Engineer: What is the starting design, and how does it sit on its target?

Analyst: It is a 72-residue minibinder against a putative nuclease from a viral metagenome. Its first and third helices cover a patch of target helices and an adjoining loop. All structures and binding changes here are a model's predictions, not experimental observations.

Engineer: The target sequence is: MIYLDDRVGAKELFPYFGVGSCKIQRLSYGDVMFTGNGPEGVTYRIGIERKVVRDLISSMANGRLVGHQLAGMKNSYNVVYVLVEGAFRPAQDSGLVEMYSRHCWHVADFGESRRRFMYRDIVAFLNTLGICGGVTVLRAGTRVETAAIVSALHYWWTNKEFEEHHGHMKEFVPEVVLPLGKVSTVRRVAMTLPGIGWELSSRVADKFENVLQMVSAPVEEWETIPGIGNGIATKAVRELRGLE

The starting binder sequence is: SIYDLVAELFEELLDGDFEDAEEMQEMLDEMYAYLLQYAAENIDDEEDREKMEEHINESYEIYEDVIEDAES

Modelled complex:
């Protein structure tokens, strides 16, 4: 079941969904929420923030998307998507952002000052959300495509177990490509542990220099890692030592 | 298909050039009547038809609120 927030910005998407696929429900954060199959049968909460392109560019100036909304999303959901809706492109000669409206492309003006933005600055902002913000950034051209993408994500998260998504790559288990280089062996092992994802595994790799040090560490040493409490630390030590 | 028709009509409503909320509501009412008639004429299975009619009814109710919110 896909849940749409009951406020403007979300509820108007309802007609574009398949019959019986979504319901209106107030959300504290985000425009869309659903649950899905996380690692090892853990139920994940997935949140999606929808931003129409004009509103996205406006929020770059005031930092609102990066501020309270993103923090709230990351605290409320295991996985966060930011879906940017609307067509935009670089003007051929100037590189200024153009938006599509009334059947043609226009250089977009913003606010009373009629401020203009470079396309590269929009891409840089989206890249910062993805790389630094730890969210998946998606783009849709229309409301129809927005609903189709949301429905496709819901299908991906619910149609099979999380571990089965590697079926097309079973003989190729790719190393995670980092912005700053190859993922350490400590981080790769840490990511296999219950409750330790991409961000927490980085902090584990900052704490331990090698796998031997990591597997030898007691629960209390794990608890010194920011974001790792007794529950995760206990599971990590038990898993690594083959204890149940 | 009826899904394509629903999407097309609601896009026309949102992107339409209306003088006021009353004009927008009149279009919504016309769309609603048309969609219900289309479902009755083109969906043979009773269960599938009832589910589509519920979807159309809920879409109508949501968009009444959308139009009312735009008034304020």
């Amino acid at each position: 079941m896909i849940y749409l927030d009951d406020r403007v910005g979300a509820k108007e998407l309802f007609p574009y969904f398949g019959v019986g696929s979504c319901k209106i429900q107030r959300l504290s954060y985000g425009d869309v929420m659903f649950t899905g199959n996380g690692p090892e049968g853990v139920t994940y909460r997935i949140g999606i923030e929808r931003k129409v392109v004009r509103d996205l560019i406006s929020s770059m100036a005031n930092g609102r998307l990066v501020g309270h909304q993103l923090a709230g999303m990351k605290n409320s959901y295991n996985v966060v998507y930011v879906l940017v809706e609307g067509a935009f492109r670089p003007a051929q000669d100037s590189g200024l952002v153009e938006m599509y409206s009334r059947h043609c492309w226009h250089v977009a003006d913003f606010g009373e000052s009629r401020r203009r933005f470079m396309y590269r600055d929009i891409v840089a902002f989206l890249n910062t959300l993805g790389i630094c913000g730890g969210v998946t950034v998606l783009r849709a051209g229309t409301r129809v495509e927005t609903a189709a993408i949301v429905s496709a994500l819901h299908y991906w998260w619910t149609n099979k177990e999380f571990e089965e998504h590697h079926g097309h790559m079973k003989e190729f288990v790719p190393e995670v490509v980092l912005p700053l280089g190859k993922v350490s062996t400590v981080r790769r092992v840490a990511m296999t542990l219950p409750g330790i994802g991409w961000e927490l595994s980085s902090r584990v790799a900052d704490k331990f220099e090698n796998v031997l040090q990591m597997v030898s560490a007691p629960v209390e040493e794990w608890e010194t890692i920011p974001g790792i409490g007794n529950g995760i630390a206990t599971k990590a030590v038990r898993e690594l030592r083959g204890l149940e | 298909s009826i899904y394509d028709l629903v999407a097309e009509l609601f896009e026309e409503l949102l992107d339409g050039d209306f003088e006021d909320a009353e004009e927008m509501q009149e279009m919504l009412d016309e769309m609603y009547a048309y969609l219900l008639q289309y479902a009755a004429e083109n969906i043979d299975d009773e269960e599938d038809r009832e589910k589509m009619e519920e979807h159309i009814n809920e879409s109508y109710e949501i968009y009444e609120d959308v139009i009312e919110d735009a008034e304020s």

Which residues meet?

Analyst: Target P15 is central, surrounded by binder V6, F10, H55, S59 and Y63. Binder A7 and E11 meet target Y16, while binder Y3 and M52 cover target V19. Salt bridges link binder E11 and D15 to target R143, and binder D69 to target K11.

Engineer: With that as the working design, what do the binder substitutions F10->Y and I62->F do?

Analyst: Computed binding goes down sharply. Originally, F10 in the binder's first helix rests on target P15, and I62 in its third lies against target K11, F14 and I24. The variant cannot be placed reliably. Added bulk may crowd the interface, but either substitution could be responsible.

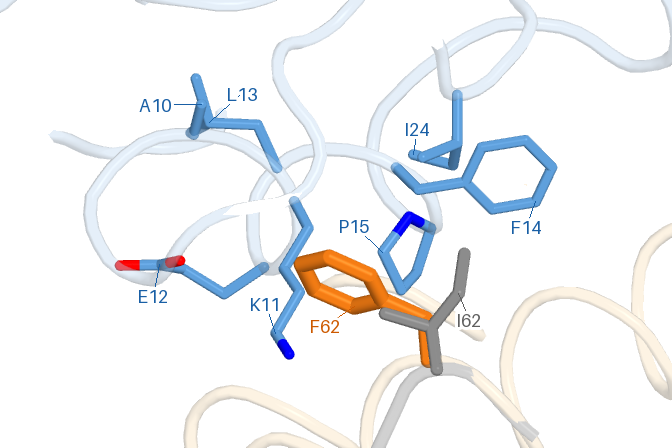
I62->F overlaid on the earlier pose near target K11, F14 and I24, with the old side chain gray, the new one orange and target residues blue. These views use one predicted model apiece and draw its polar contacts as dashes; only those that persist from model to model count as bonds in the text.

Engineer: What about A7->I alone?

Analyst: It ranks far worse. Binder A7 sits against target Y16, and with isoleucine no dependable pose emerges. The space probably suits a methyl group better than a large, branched side chain.

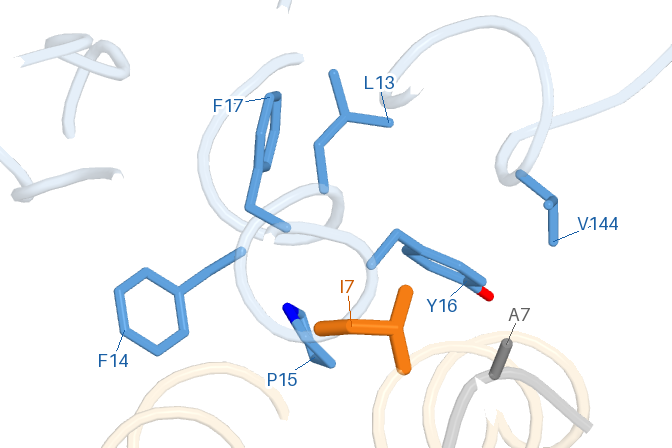
A7->I overlaid on the earlier pose near target P15, Y16 and V144.

Engineer: And A7->L with Y63->H?

Analyst: Predicted binding is greatly reduced. Leucine reaches target P15 as well as Y16. Histidine keeps target P15 but loses the tyrosine's packing and backbone hydrogen bond with target E12. Binder D15 also loses its salt bridge, though binder D65 gains one to target K11. The substitutions' effects cannot be separated.

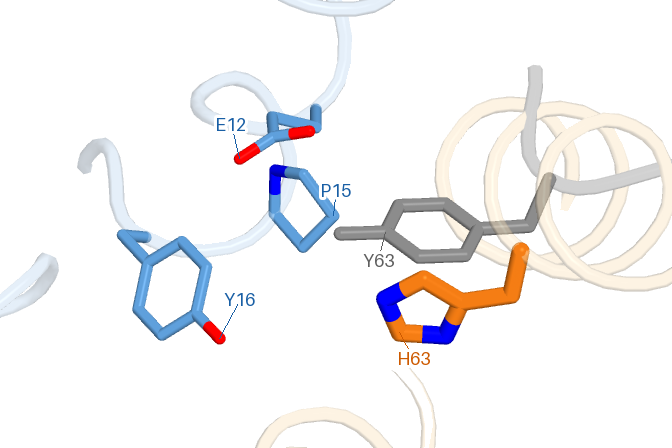
Y63->H beside target E12, P15 and Y16.

Engineer: How does the step combining E58->R, I62->E and Y63->F fare?

Analyst: It is much less likely to bind, by the model, and has no trustworthy placement. Binder E58 and I62 originally lean on target F14. Putting a charge at binder position 62 may spoil that nonpolar packing, and phenylalanine lacks the hydroxyl that bonds to target E12, but no cause is isolated.

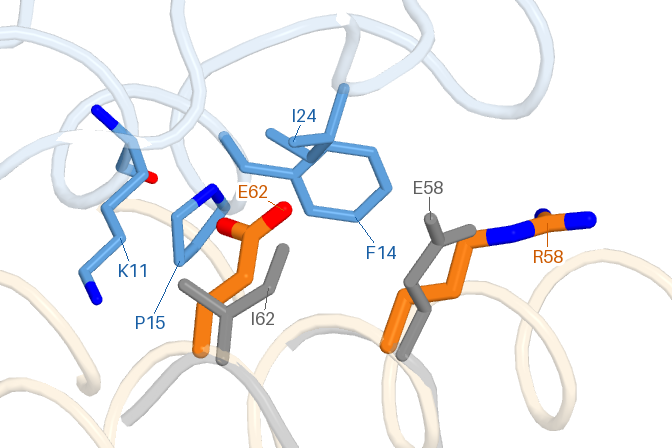
E58->R and I62->E near target K11, F14 and I24.

Engineer: What happens with M52->A?

Analyst: Computed binding goes down steeply. Methionine reaches from the binder's third helix to target V19, which alanine only grazes. Binder Y3 also shifts off that valine, and binder H55 loses its hydrogen bond to target P15. The long nonpolar side chain seems to support this whole edge.

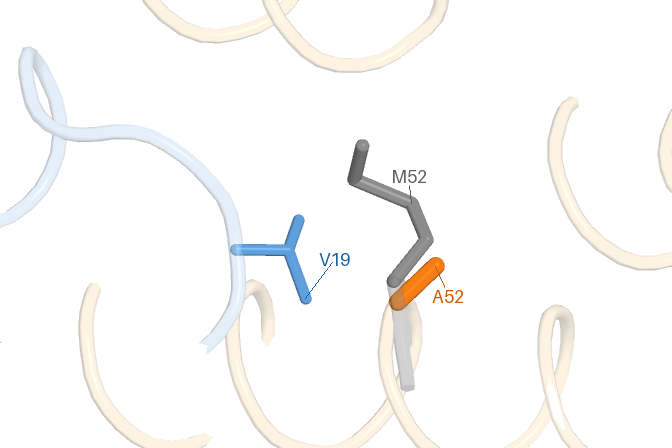
M52->A beside target V19.

Engineer: Suppose the substitutions are L14->V and H55->I?

Analyst: That pair ranks far worse, with no reliable pose. In the working design, binder L14 touches target R143, while binder H55 nestles among target F14, P15 and V19 and hydrogen-bonds to the target backbone. Isoleucine's side chain cannot form such bonds, a plausible cost, though the valine may contribute.

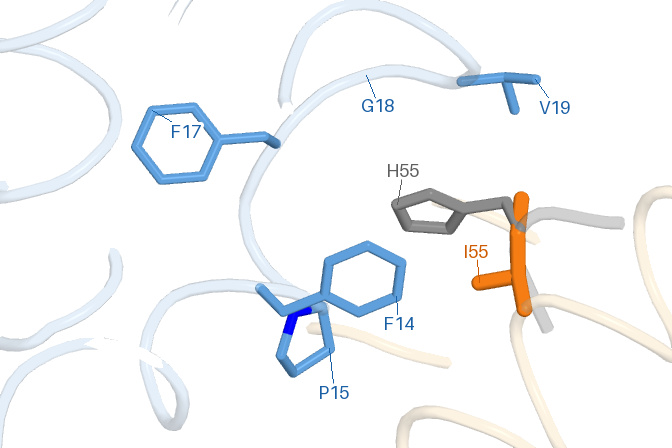
H55->I near target F14, P15, F17 and V19.

Engineer: What about E11->D, E58->R and Y63->E together?

Analyst: They are expected to reduce affinity greatly, and the binder's placement becomes uncertain. Aspartate shortens the reach toward target Y16 and R143, arginine reverses the charge beside target F14, and glutamate replaces a ring with an acid near target E12. Any of these could matter.

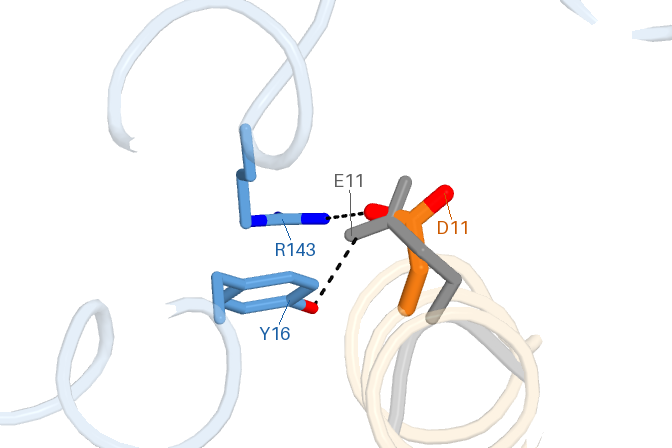
E11->D beside target Y16 and R143.

Engineer: And Y3->T with A7->Q?

Analyst: Predicted binding is much reduced. Glutamine adds a hydrogen bond to the target Y16 backbone and touches target V144, but threonine gives up most of the tyrosine's contact with target G18 and V19. Binder H55 also loses hold of target P15. A new hydrogen bond apparently need not offset losses elsewhere.

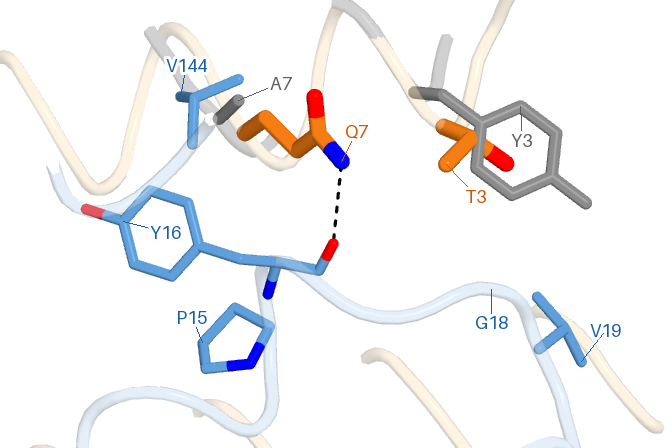
A7->Q and Y3->T near target Y16, G18, V19 and V144.

Engineer: What does Y3->H do alone?

Analyst: It ranks better and becomes the working design. Histidine, near the start of the binder's first helix, lies against target G18 and V19 just as tyrosine does. A smaller ring may suit this loop, but the contacts do not explain the gain.

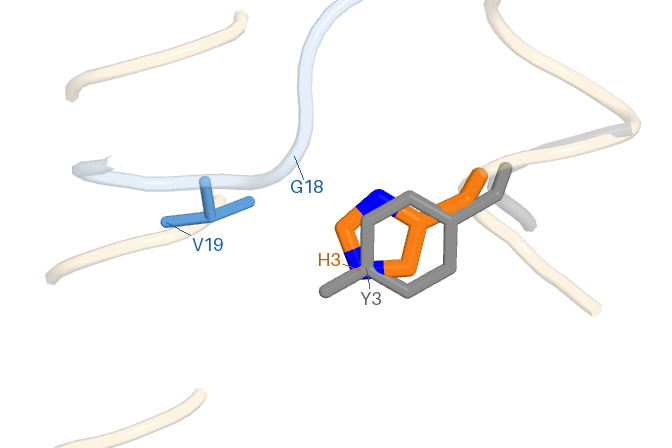
Y3->H beside target G18 and V19.

Engineer: From there, what about E11->A, F18->Y and E58->I?

Analyst: Computed binding goes up, and all three are carried forward. Alanine still touches target Y16 but gives up the glutamate's hydrogen bonding and its salt bridge to target R143. Isoleucine keeps the contact with target F14, plausibly a better match for that nonpolar ring. Binder position 18, in a loop, has no lasting target contact either way. Binder F10 and Y63 now also engage target Y16. No single substitution can take the credit.

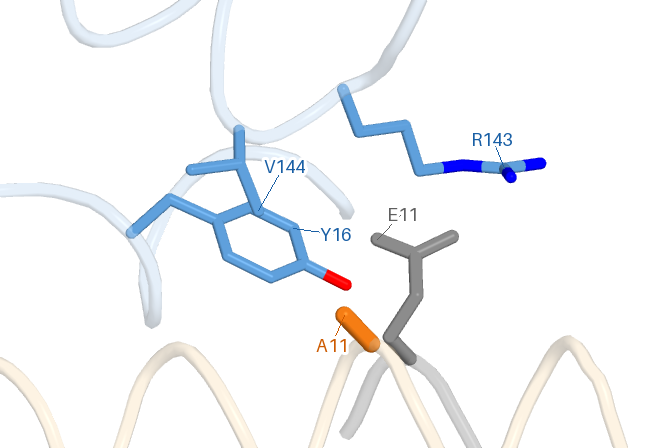
E11->A near target Y16, R143 and V144.

Engineer: How does D65->S compare?

Analyst: Predicted binding is reduced, so the aspartate stays. On the binder's third helix, it lies against target K11 and forms a salt bridge, whereas serine offers only a hydrogen bond. Charge pairing appears useful here.

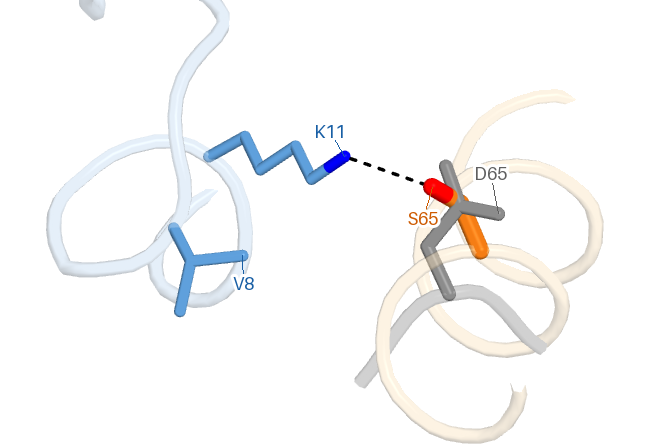
D65->S near target V8 and K11.

Engineer: And A70->N?

Analyst: Predicted binding is essentially unchanged, and the substitution is not kept. Near the binder's end, neither side chain engages the target steadily.

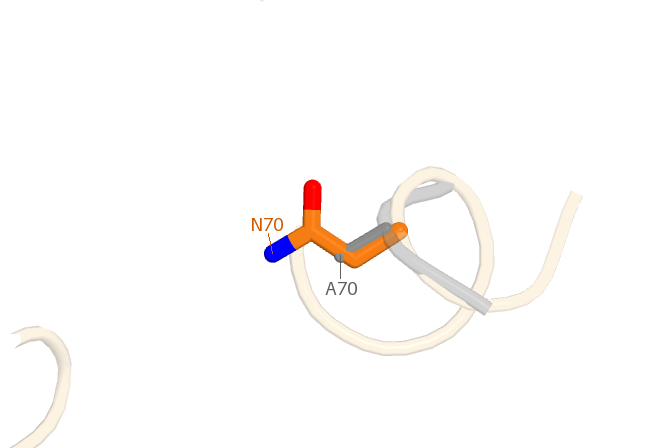
A70->N, with no target residue close enough to draw.

Engineer: What comes of F10->Y with V66->T?

Analyst: The step ranks far worse. Tyrosine retains the packing against target P15 and Y16, and threonine, like valine, only brushes the target. Despite new contacts elsewhere, binder D65 and D69 lose their packing against target K11 and V8, respectively. The end of the binder's third helix may loosen, though which substitution is responsible is unclear.

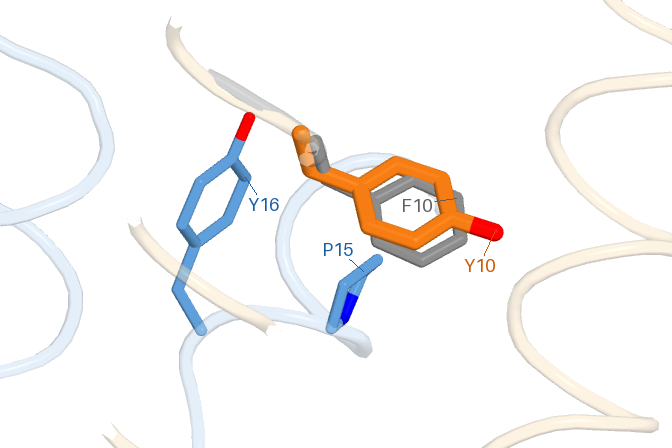
F10->Y beside target P15 and Y16.

Engineer: What about D69->N?

Analyst: It ranks about the same, so the working design stands. Either side chain rests against target V8, suggesting that charge matters little there in this design.

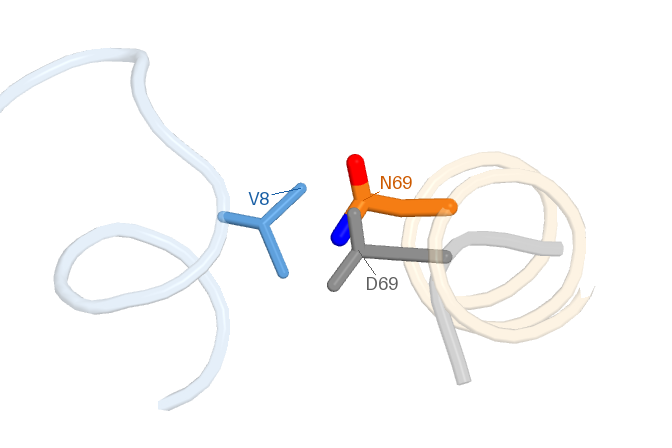
D69->N beside target V8.

Engineer: And H55->F with V66->A?

Analyst: By the model, that variant is far less likely to bind, and it finds no convincing pose. Binder H55 fits against target F14, P15 and V19, whereas binder V66 only skims target V8 and E12. That makes the larger, nonpolar ring the likelier cause, without proving it.

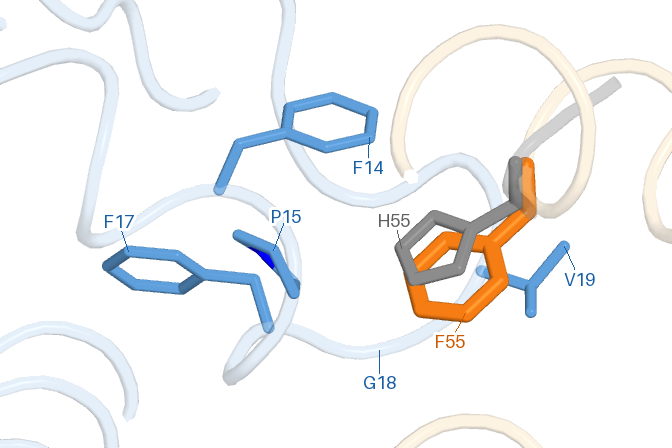
H55->F near target F14, P15 and V19.

Engineer: How do A7->G and L14->Y fare?

Analyst: Computed binding stays about level, and neither is adopted. Glycine retains only faint contact with target Y16, while tyrosine keeps the leucine's packing against target R143 and adds a hydrogen bond. A loss and a gain may cancel, or both may be minor.

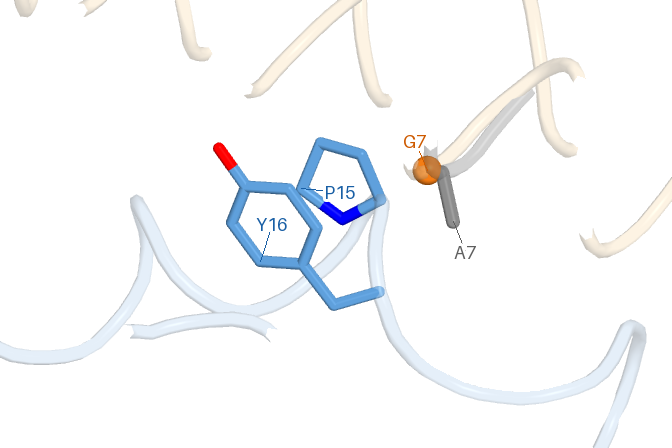
A7->G beside target P15 and Y16.

Engineer: What about L14->A with I62->V?

Analyst: Predicted binding is improved, and both enter the working design. Alanine still meets target R143, and valine keeps target K11 while losing target F14 and I24. Binder F10 gains a backbone hydrogen bond to target Y16, and binder D15 regains its salt bridge to target R143. Smaller side chains may let the helices settle better, though their separate contributions are unknown.

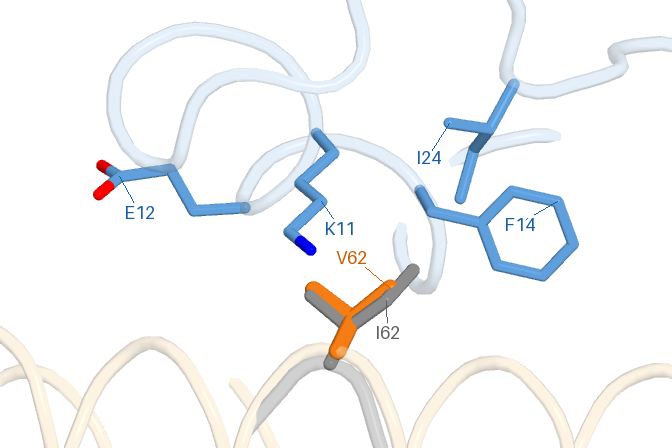
I62->V near target K11, E12, F14 and I24.

Engineer: Which design is best overall?

Analyst: The one carrying Y3->H, E11->A, L14->A, F18->Y, E58->I and I62->V. It ranks far better than the start, with a confidently predicted interface.

Its sequence is: SIHDLVAELFAELADGDYEDAEEMQEMLDEMYAYLLQYAAENIDDEEDREKMEEHINISYEVYEDVIEDAES

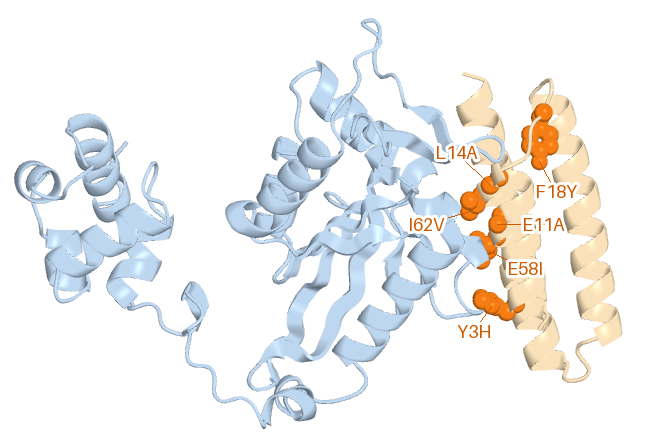
The final complex, with the target pale blue, the binder pale orange and side chains that differ from the start as orange spheres.

Engineer: So what does this target want from a binder?

Analyst: The predictions favor a close fit around target P15 and Y16, built from binder F10, H55 and Y63 with a small residue at binder position 7. Along the target loop from F17 to V19, they favor binder H3 and the long, nonpolar M52. Acidic binder residues suit the flanks, with D65 facing target K11 and D15 facing target R143. Binder A11, A14, I58 and V62 are also favored, though that evidence comes only from combinations.

In the binder, the predictions argue against bulk at position 7, trimming M52 to alanine and removing the charge of D65. Less certainly, since these changes never appear alone, they disfavor tyrosine at 10, a ring or an acid at 62, and replacing H55 or Y63.